Mutating an antibody Fv against a bacterial SRPBCC family protein

The target is an SRPBCC family protein from bacteria: MRIEFSEFIPLPAEDVFAYFRTPADWVRLYGFAGHSEDRGAGWYAVPLQRFPFPLVAKNTALELPRLAHWEFRGFWRGCGEVRITERPGGVQLEGYEEITARWLPGLSWLLARLFMEREFRRIWALGCRRLRRQAGEAVA

The starting Fv has heavy (HC) and light (LC) chains, each numbered sequentially: VH: EVQLVQSGAEVKKPGESLRISCKGSGYTFTSDSTTWVRQMPGKGLEWMGRIFLDSSHTNYSPSFQGHVTISADKSISTAYLQWSSLKASDTAMYYCARVDEEIFDILDYWGQGTLVTVSS VL: DIQMTQSPSSLSASVGDRVTITCRASQSIGSFLNWYQQKPGKAPKLLIYAASILQSGVPSRFSGSGSGTDFTLTISSLQPEDFATYYCQQNVLGPPKTFGQGTKVEIK

Here is the predicted structure of the unmutated complex.
């Protein structure tokens, strides 16, 4: 499945990109309880709140402070990317995730795909709300 | 088929060094990790640590940090557990197990065990 | 470190009995819990991962449930080959991946 997003964030590019320098930084953005695990060679296991299967990810391209591209291995397969474009008053944060899971017990492939898509859209929405909250705190 | 074959039983004296081995076959050794588990006589299982074979990165239980060394030789698909100075309390069965990183950090295949006896 | 406490430490049961083993974590571990079976003189064998998912080849009489801190392994109808010691293991990211102390299931 593929999920795309585009959001204006009234923060400096460096402040937004701080959450994407490594996959370990995603935990701070999404607010998940738990810790990431360094697996070496740039690989990190990142916990998910509603799945017992971590995201195992590595950044495969990094252009500071405007682009990060990553790939997944393990239960979750695929890749993702964020791009930051500076604009007056903040940045445009754009990106996508292309994600599949190996197999989900008790669900048809179609229902499993829809559940995964809804959950990853929810995770992204959580991240955007937290960035906007951070921006509101800086203005106040 | 996945197999983990461990080195044979060892009888040692306190203060001696020891390295035991775990050779994997039937899978891509470097795409997984290898875990070591201790079982003292008549006791339960204790997670000691693991090595991620593609990076050689190790994680240790705090109880074993500094007491053992976990390493690997990727060219011969072999992981190692090593002591620089054995103690009588190191008398135990030691298992290696494969960690399936692609599904979940589970110990899905186990070696047969290596009995280490440390006595004066 | 997360402590795992199994209950009971041993039990006696007859073939055909329903057996329930519990495991409690000292803090929430979500669903990051595995169950293993070990027979005397043998290496452990994975039964259940992610609290409730049966490993391939494991009989359907085994089931797992729970999340957070309280977990249960159930054998719906005990068979002769099920007399063994059972271990839970928390598998939260980061070391150590702590085991429970074990539950020995013996013939009555």
């Amino acid at each position: 499945m593929r999920i795309e997003f585009s959001e204006f964030i009234p923060l400096p590019a460096e402040d937004v990109f701080a959450y994407f320098r490594t996959p370990a930084d995603w935990v701070r953005l999404y607010g998940f309880a738990g810790h990431s695990e360094d697996r070496g060679a740039g690989w990190y296991a990142v916990p998910l709140q509603r799945f017992p299967f971590p995201l195992v990810a590595k950044n495969t391209a990094l252009e500071l402070p405007r682009l990060a591209h990553w790939e997944f291995r393990g239960f979750w397969r695929g890749c993702g990317e964020v791009r930051i474009t500076e604009r007056p008053g903040g940045v445009q944060l754009e990106g996508y995730e292309e994600i599949t899971a190996r197999w989900l017990p008790g669900l048809s492939w179609l229902l499993a795909r829809l559940f995964m898509e809804r959950e990853f859209r929810r995770i992204w929405a959580l991240g955007c709300r937290r960035l906007r909250r951070q921006a509101g705190e800086a203005v106040a | 088929e996945v197999q983990l074959v461990q080195s044979g039983a060892e009888v040692k004296k306190p203060g001696e060094s020891l390295r035991i081995s775990c050779k994997g076959s039937g899978y891509t050794f470097t795409s997984d990790s290898t875990t070591w588990v201790r079982q003292m006589p008549g006791k339960g299982l204790e997670w000691m640590g693991r090595i991620f074979l593609d990076s050689s990165h190790t994680n240790y239980s705090p109880s074993f940090q500094g007491h053992v060394t976990i390493s690997a030789d990727k060219s011969i698909s072999t992981a190692y557990l090593q002591w620089s100075s054995l103690k009588a309390s190191d008398t135990a069965m030691y298992y290696c197990a494969r960690v399936d990183e692609e599904i979940f950090d589970i110990l899905d295949y186990w070696g047969q065990g290596t009995l280490v006896t440390v006595s004066s | 470190d997360i402590q795992m406490t199994q209950s009971p430490s041993s039990l006696s049961a007859s073939v055909g009995d329903r057996v329930t083993i519990t495991c409690r974590a000292s803090q929430s571990i979500g669903s990051f819990l595995n169950w293993y079976q070990q027979k005397p003189g043998k290496a452990p064998k994975l039964l259940i991962y992610a609290a409730s998912i049966l490993q391939s080849g494991v009989p359907s009489r085994f089931s797992g449930s729970g999340s957070g801190t309280d977990f249960t392994l159930t054998i719906s109808s005990l068979q002769p080959e099920d007399f063994a010691t059972y271990y839970c293991q928390q598998n939260v990211l980061g070391p150590p991946k702590t085991f429970g102390q074990g539950t020995k299931v013996e013939i009555k």

All structures and binding outcomes here are computed, and none has been tested by experiment.

Consider first HC D54→N with LC Y49→V and LC G94→T. The combination is predicted to hurt binding. In the starting design, our parent, HC D54 forms a salt bridge with target R73, LC G94 hydrogen-bonds through its backbone to target E37, and framework residue LC Y49 grazes target F53. The mutant cannot be placed reliably on the target, so the missing aspartate charge is only one possible cause.

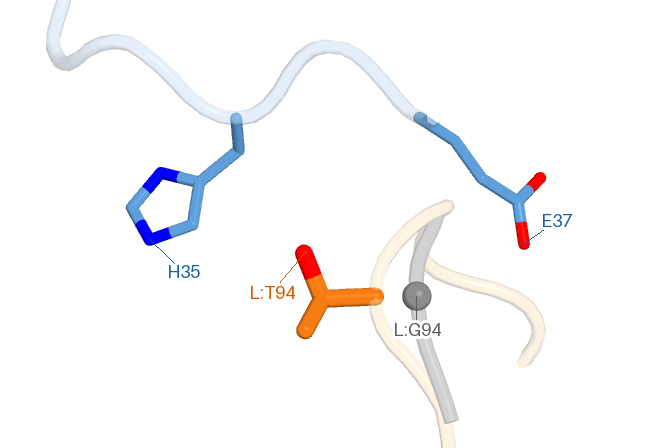
LC G94→T near target H35 and E37, with the old side chain gray, the new one orange and target residues blue. Here and below, any dashes link polar atoms that lie close in one sampled model; only those that persist from model to model count as bonds in the text.

The modelled grip of the HC F52→Y mutant neither tightens nor loosens appreciably. This CDR-H2 ring rests against target R39, and tyrosine keeps that contact while adding a hydrogen bond to target E37. The bond may merely replace one to water. The parent is retained.

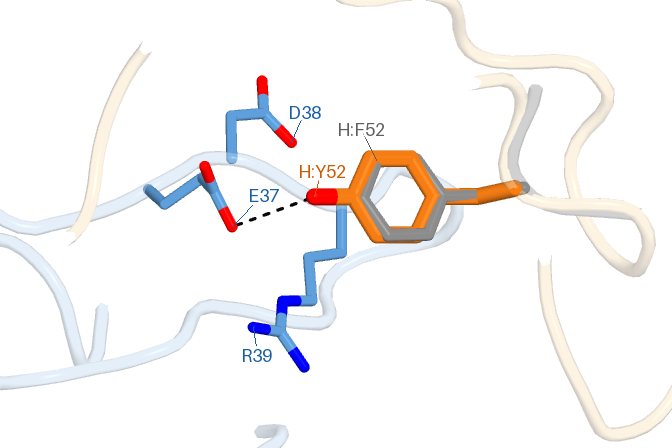
HC F52→Y beside target E37, D38 and R39.

Predicted affinity following HC F52→E, HC F104→D and LC G94→N turns out much lower. In the parent, HC F52 lies against target R39, HC F104 in CDR-H3 covers target F53 and P54, and LC G94 bonds to target E37. No dependable complex emerges for the mutant. Replacing two rings with acids plausibly sacrifices packing, but no single mutation can be blamed.

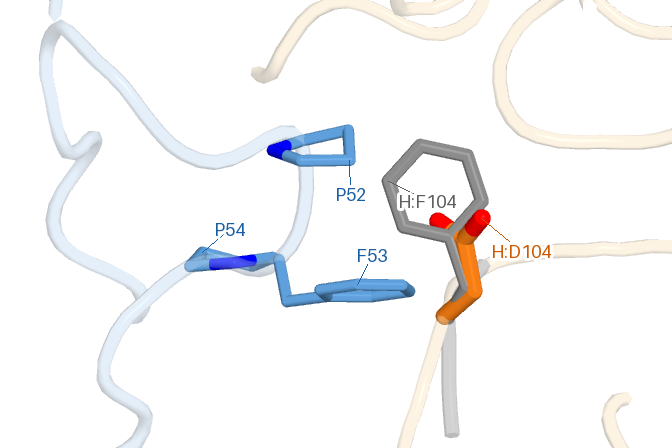
HC F104→D, overlaid on the parent's pose, with target P52, F53 and P54.

Engagement of the target by the LC F32→Y mutant is predicted to intensify greatly. Phenylalanine at this CDR-L1 position contacts only target P52. Tyrosine nestles against target P47, F51, P52 and F53 and hydrogen-bonds to the backbone of target L48 and F51. Its hydroxyl probably anchors the ring in this largely nonpolar loop, outweighing the loss of the bond from LC G94 to target E37. This mutant becomes the parent.

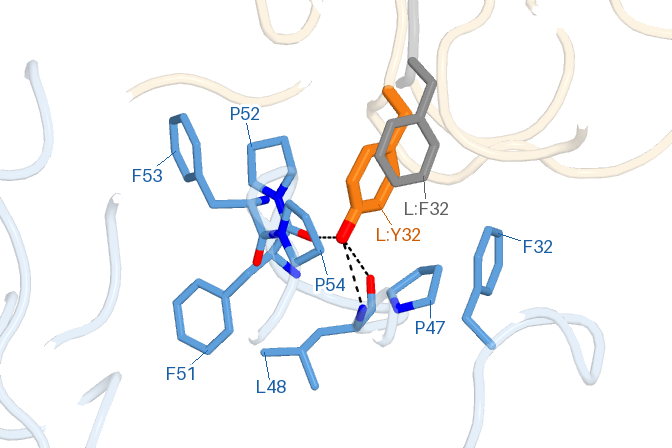
LC F32→Y among target P47, L48, F51, P52 and F53.

The HC I103→S mutant is expected to keep roughly the parent's affinity. In CDR-H3, isoleucine leans on target R102, whereas serine hydrogen-bonds to it. The exchange appears about even, and the parent stands.

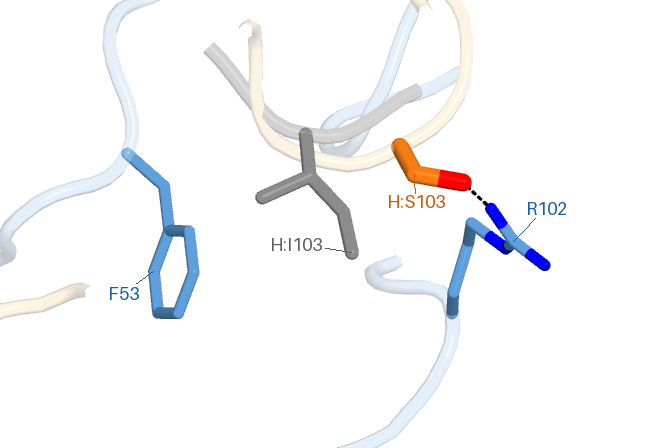
HC I103→S with target F53 and R102.

Relative to the parent, computed affinity following LC L93→P increases. In the current parent, this CDR-L3 leucine only brushes target A33 and H35, while proline sits against target P47 and P54. LC G94 also recovers its bond to target E37, although HC E101 loses its salt bridge to target R73 and LC Y32 gives up some packing. Proline may hold the loop in a shape that fits this surface. The mutation is carried forward.

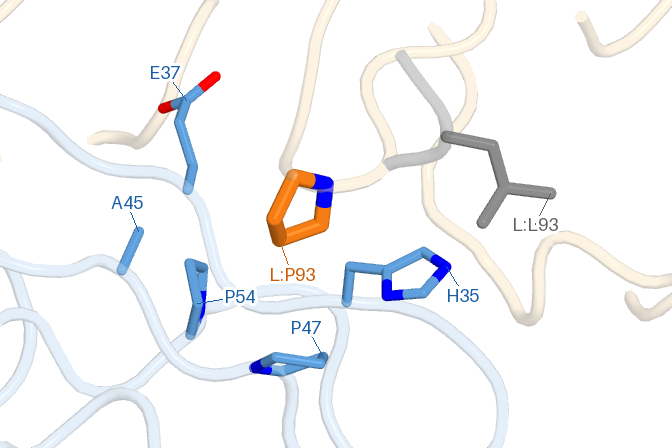
LC L93→P, with the old binder overlaid on the new pose, near target H35, E37, P47 and P54.

Now take LC Y32→L. It is predicted to hurt binding badly. Leucine still touches target P52, but loses tyrosine's contact with target P54 and its hydrogen bond to the backbone of target F51. HC F104 also shifts from target A45 and P54 toward P52 and F53. Hydrophobicity alone seems insufficient at LC position 32.

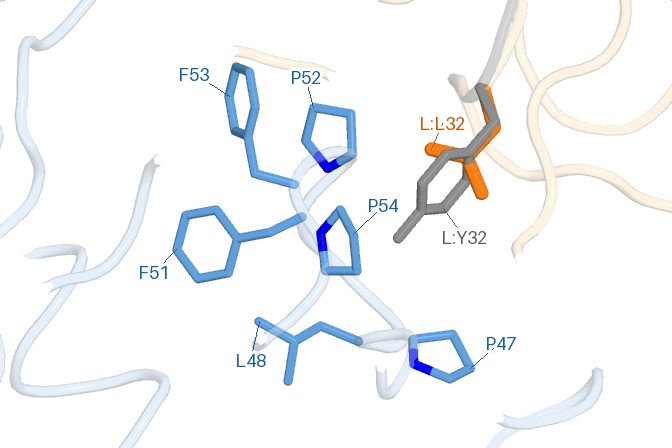
LC Y32→L beside target F51, P52 and P54.

The predicted grip of the mutant carrying HC E102→D, HC I103→V and LC K97→I stays about the same. The shorter CDR-H3 acid keeps the backbone bond to target F75 and moves its salt bridge from target R102 to R77. Valine, like isoleucine, makes only glancing contact. LC I97 forfeits a salt bridge with target E37, but HC N59 gains a hydrogen bond there and HC E101 pairs again with target R73. Gains and losses may cancel, and the parent is kept.

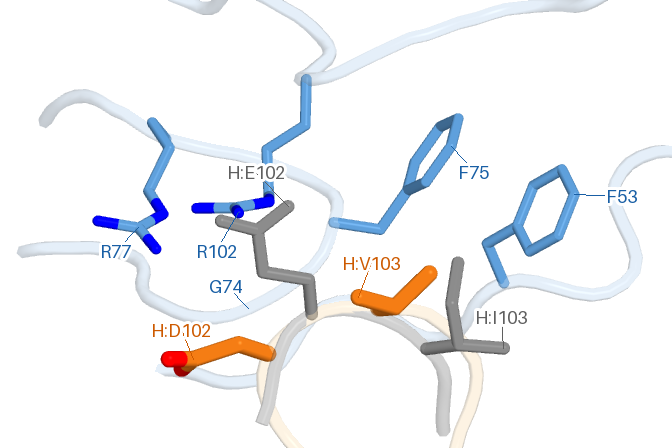
HC E102→D and HC I103→V near target F75, R77 and R102.

Modelled affinity following HC N59→D, HC I103→W and LC I53→T turns out lower. Tryptophan reaches target F53, G74 and F75, where isoleucine made little contact, and LC T53 loses a faint touch on target F53. In CDR-H2, HC D59 exchanges a hydrogen bond to the backbone of target D38 for a negative charge near target E37. That repulsion may outweigh the added packing, though the effects cannot be separated.

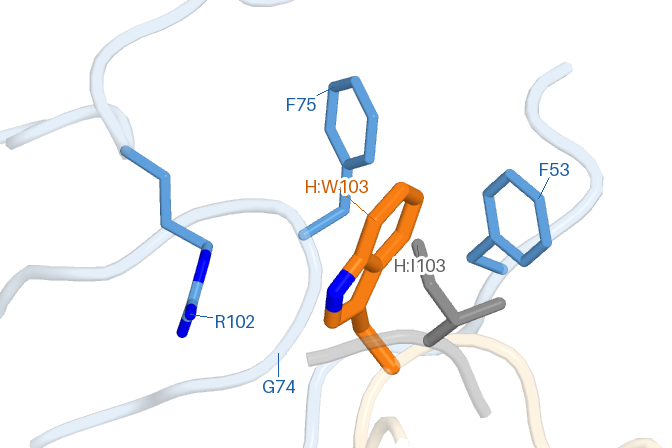
HC I103→W with target F53, G74 and F75.

Engagement by the LC A50→Y mutant wanes sharply in the prediction. Both residues contact target P52 from CDR-L2, so the larger one finds no new partner. Meanwhile LC Y32 loses its bond to the backbone of target F51, and HC F104 leaves target A45 and P54. The extra bulk probably disturbs these neighbours.

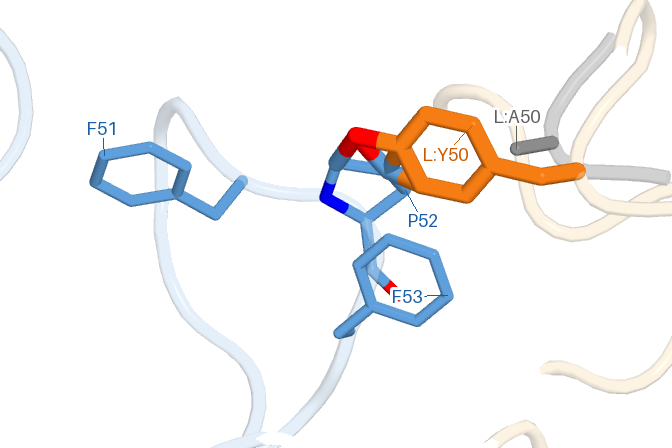
LC A50→Y beside target F51, P52 and F53.

The mutant combining LC S31→E, LC Y32→L and LC I53→S is expected to lose a great deal of affinity. LC E31 scarcely reaches target P52, on which serine rested, and LC S53 loses a light contact with target F53. LC L32 again lacks the bond to target F51. Since that mutation alone is very costly in the same parent, it could account for the result.

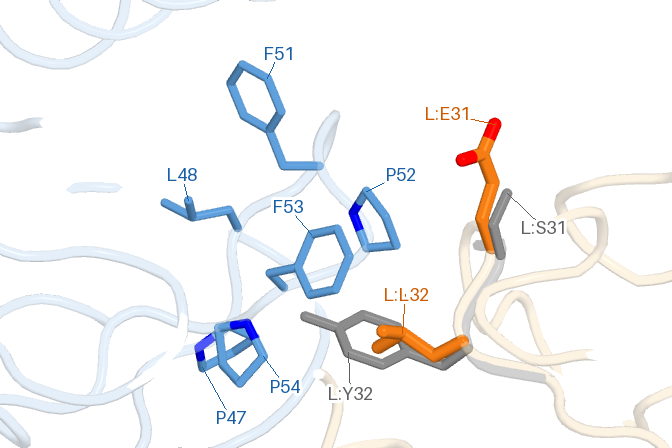
LC Y32→L and LC S31→E near target F51, P52 and F53.

With the parent as reference, predicted affinity following HC T34→I, HC I103→S and LC G30→S increases. HC S103 replaces a loosely engaged isoleucine, lies against and hydrogen-bonds to target R102, and takes over the backbone bond to target F75 from HC E102. LC S30 bonds to the backbone of target Q49, where glycine had no stable contact. HC position 34, in CDR-H1, stays off the target. Elsewhere, HC F104 moves onto target F53 and F75, and HC E101 regains target R73. HC I103→S alone was neutral in an earlier parent, so credit belongs to the set, and all three enter the new parent.

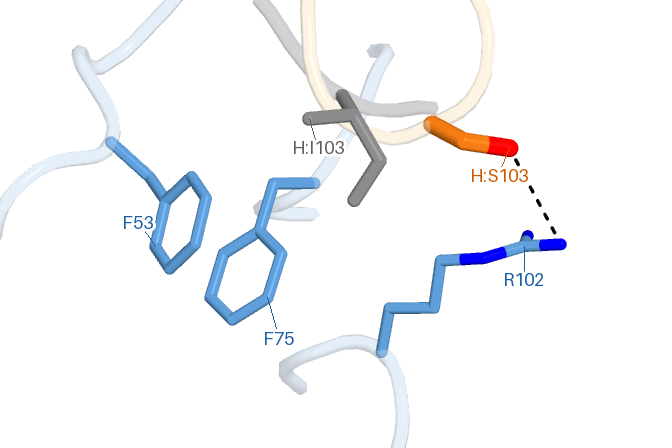
HC I103→S with target F53, F75 and R102.

Let's turn to HC S103→K with LC S28→N and LC S31→N. Together they are predicted to hurt binding. LC N28 just reaches target F32, and LC N31 preserves the contact with target P52. Lysine, however, loses serine's bonds to target F75 and R102. A long cation plausibly fits poorly beside an arginine, though this mutant does not isolate it.

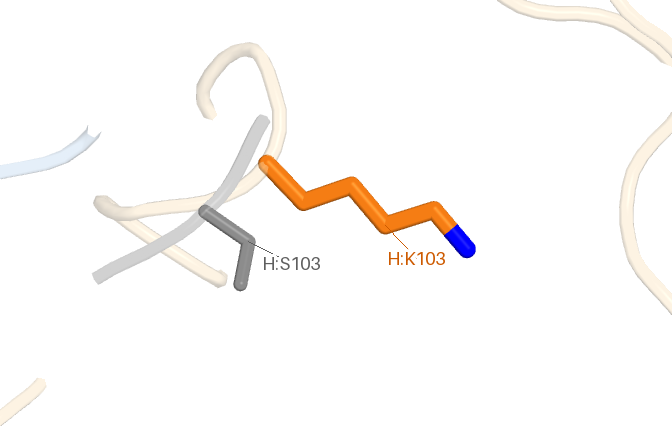
HC S103→K, with the old binder overlaid on the new pose and no target residue near enough to draw.

The computed grip of the mutant bearing HC D105→E, LC S28→L and LC Y32→L loosens. HC E105 keeps the CDR-H3 salt bridge with target R39 and adds contact with target P54, while LC position 28 remains off the interface. LC L32 retains only target P52, losing the backbone bonds to target L48 and F51. Given its earlier effect, it is the likeliest cause.

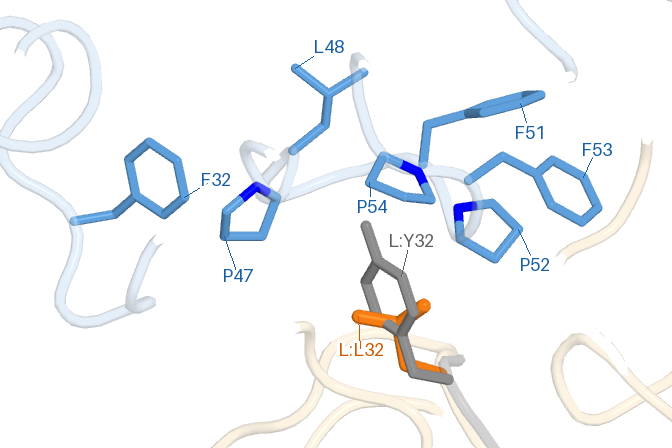
LC Y32→L among target L48, F51, P52, F53 and P54.

Predicted affinity following HC I34→T, HC S103→F and HC I106→P comes out lower. HC positions 34 and 106 make no lasting target contact before or after, although proline could reshape CDR-H3. Phenylalanine merely skims target R102 and loses serine's hydrogen bonds. New salt bridges from HC R50 to target E37 and from HC E102 to target R77 and R102 apparently do not compensate.

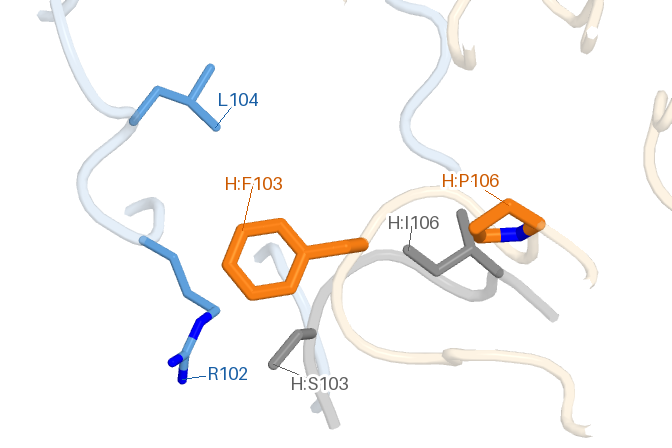
HC S103→F and HC I106→P near target R102 and L104.

Engagement by the mutant with HC S103→T, LC Y32→K and LC G94→Y is predicted to fall steeply. HC T103 fails to reproduce serine's bonds despite its hydroxyl. LC K32 keeps the bond to target L48 and contact with target P52, but loses the bond to target F51 and the broader ring packing. LC Y94 trades the bond to target E37 for contact with target H35. Any of these may contribute.

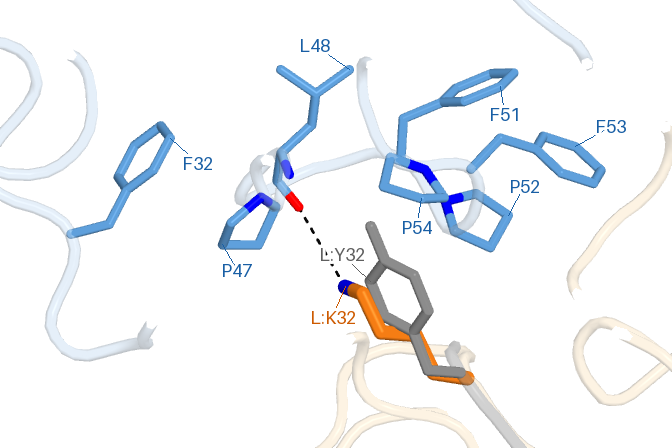
LC Y32→K beside target L48, F51 and P52.

The LC G94→E mutant is expected to hold about the parent's affinity. Glycine's backbone bond to target E37 gives way to a backbone bond and packing with target H35, while HC R50, HC F52 and HC N59 engage target E37 instead. The two arrangements seem comparable, and the parent remains.

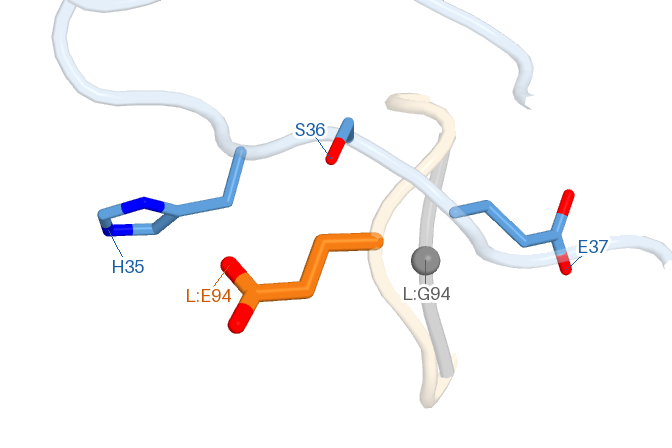
LC G94→E with target H35, S36 and E37.

The best design carries HC T34→I, HC I103→S, LC G30→S, LC F32→Y and LC L93→P. Its interface is modelled with confidence, and it is predicted to bind far better than the start.

Its sequence is: VH: EVQLVQSGAEVKKPGESLRISCKGSGYTFTSDSITWVRQMPGKGLEWMGRIFLDSSHTNYSPSFQGHVTISADKSISTAYLQWSSLKASDTAMYYCARVDEESFDILDYWGQGTLVTVSS VL: DIQMTQSPSSLSASVGDRVTITCRASQSISSYLNWYQQKPGKAPKLLIYAASILQSGVPSRFSGSGSGTDFTLTISSLQPEDFATYYCQQNVPGPPKTFGQGTKVEIK

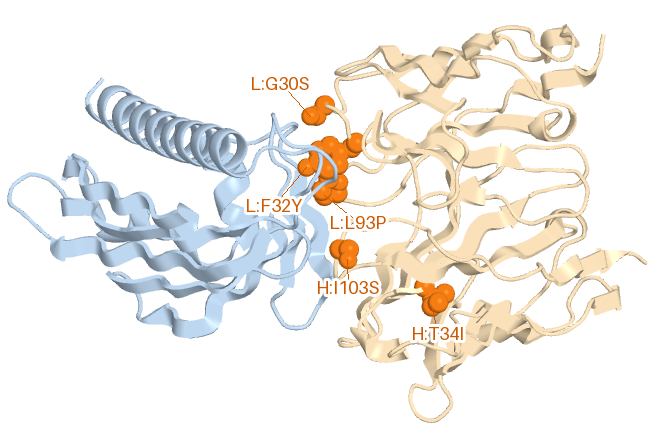
The final complex, with the target pale blue, the binder pale orange and side chains that differ from the start as orange spheres.

Above all, the predictions favor tyrosine at LC position 32, where it combines ring packing with hydrogen bonds to the backbone of the target loop spanning P47 to P54. Around that loop they favor proline at LC position 93 and a small residue, alanine, at LC position 50. Serines at LC position 30 and HC position 103 are favored as a set with HC I34, beside an aromatic HC F104 that covers target F53 and F75. The best model also keeps HC D54 and HC E101 opposite target R73, HC D105 opposite target R39 and LC K97 opposite target E37, with CDR-H2 lying along target D38 to G40.

The predictions argue against leucine at LC position 32 and a bulky ring at LC position 50. Less certainly, because the evidence comes from combined mutations, they disfavor lysine at LC position 32, large side chains at HC position 103, and acids at HC positions 52, 59 and 104.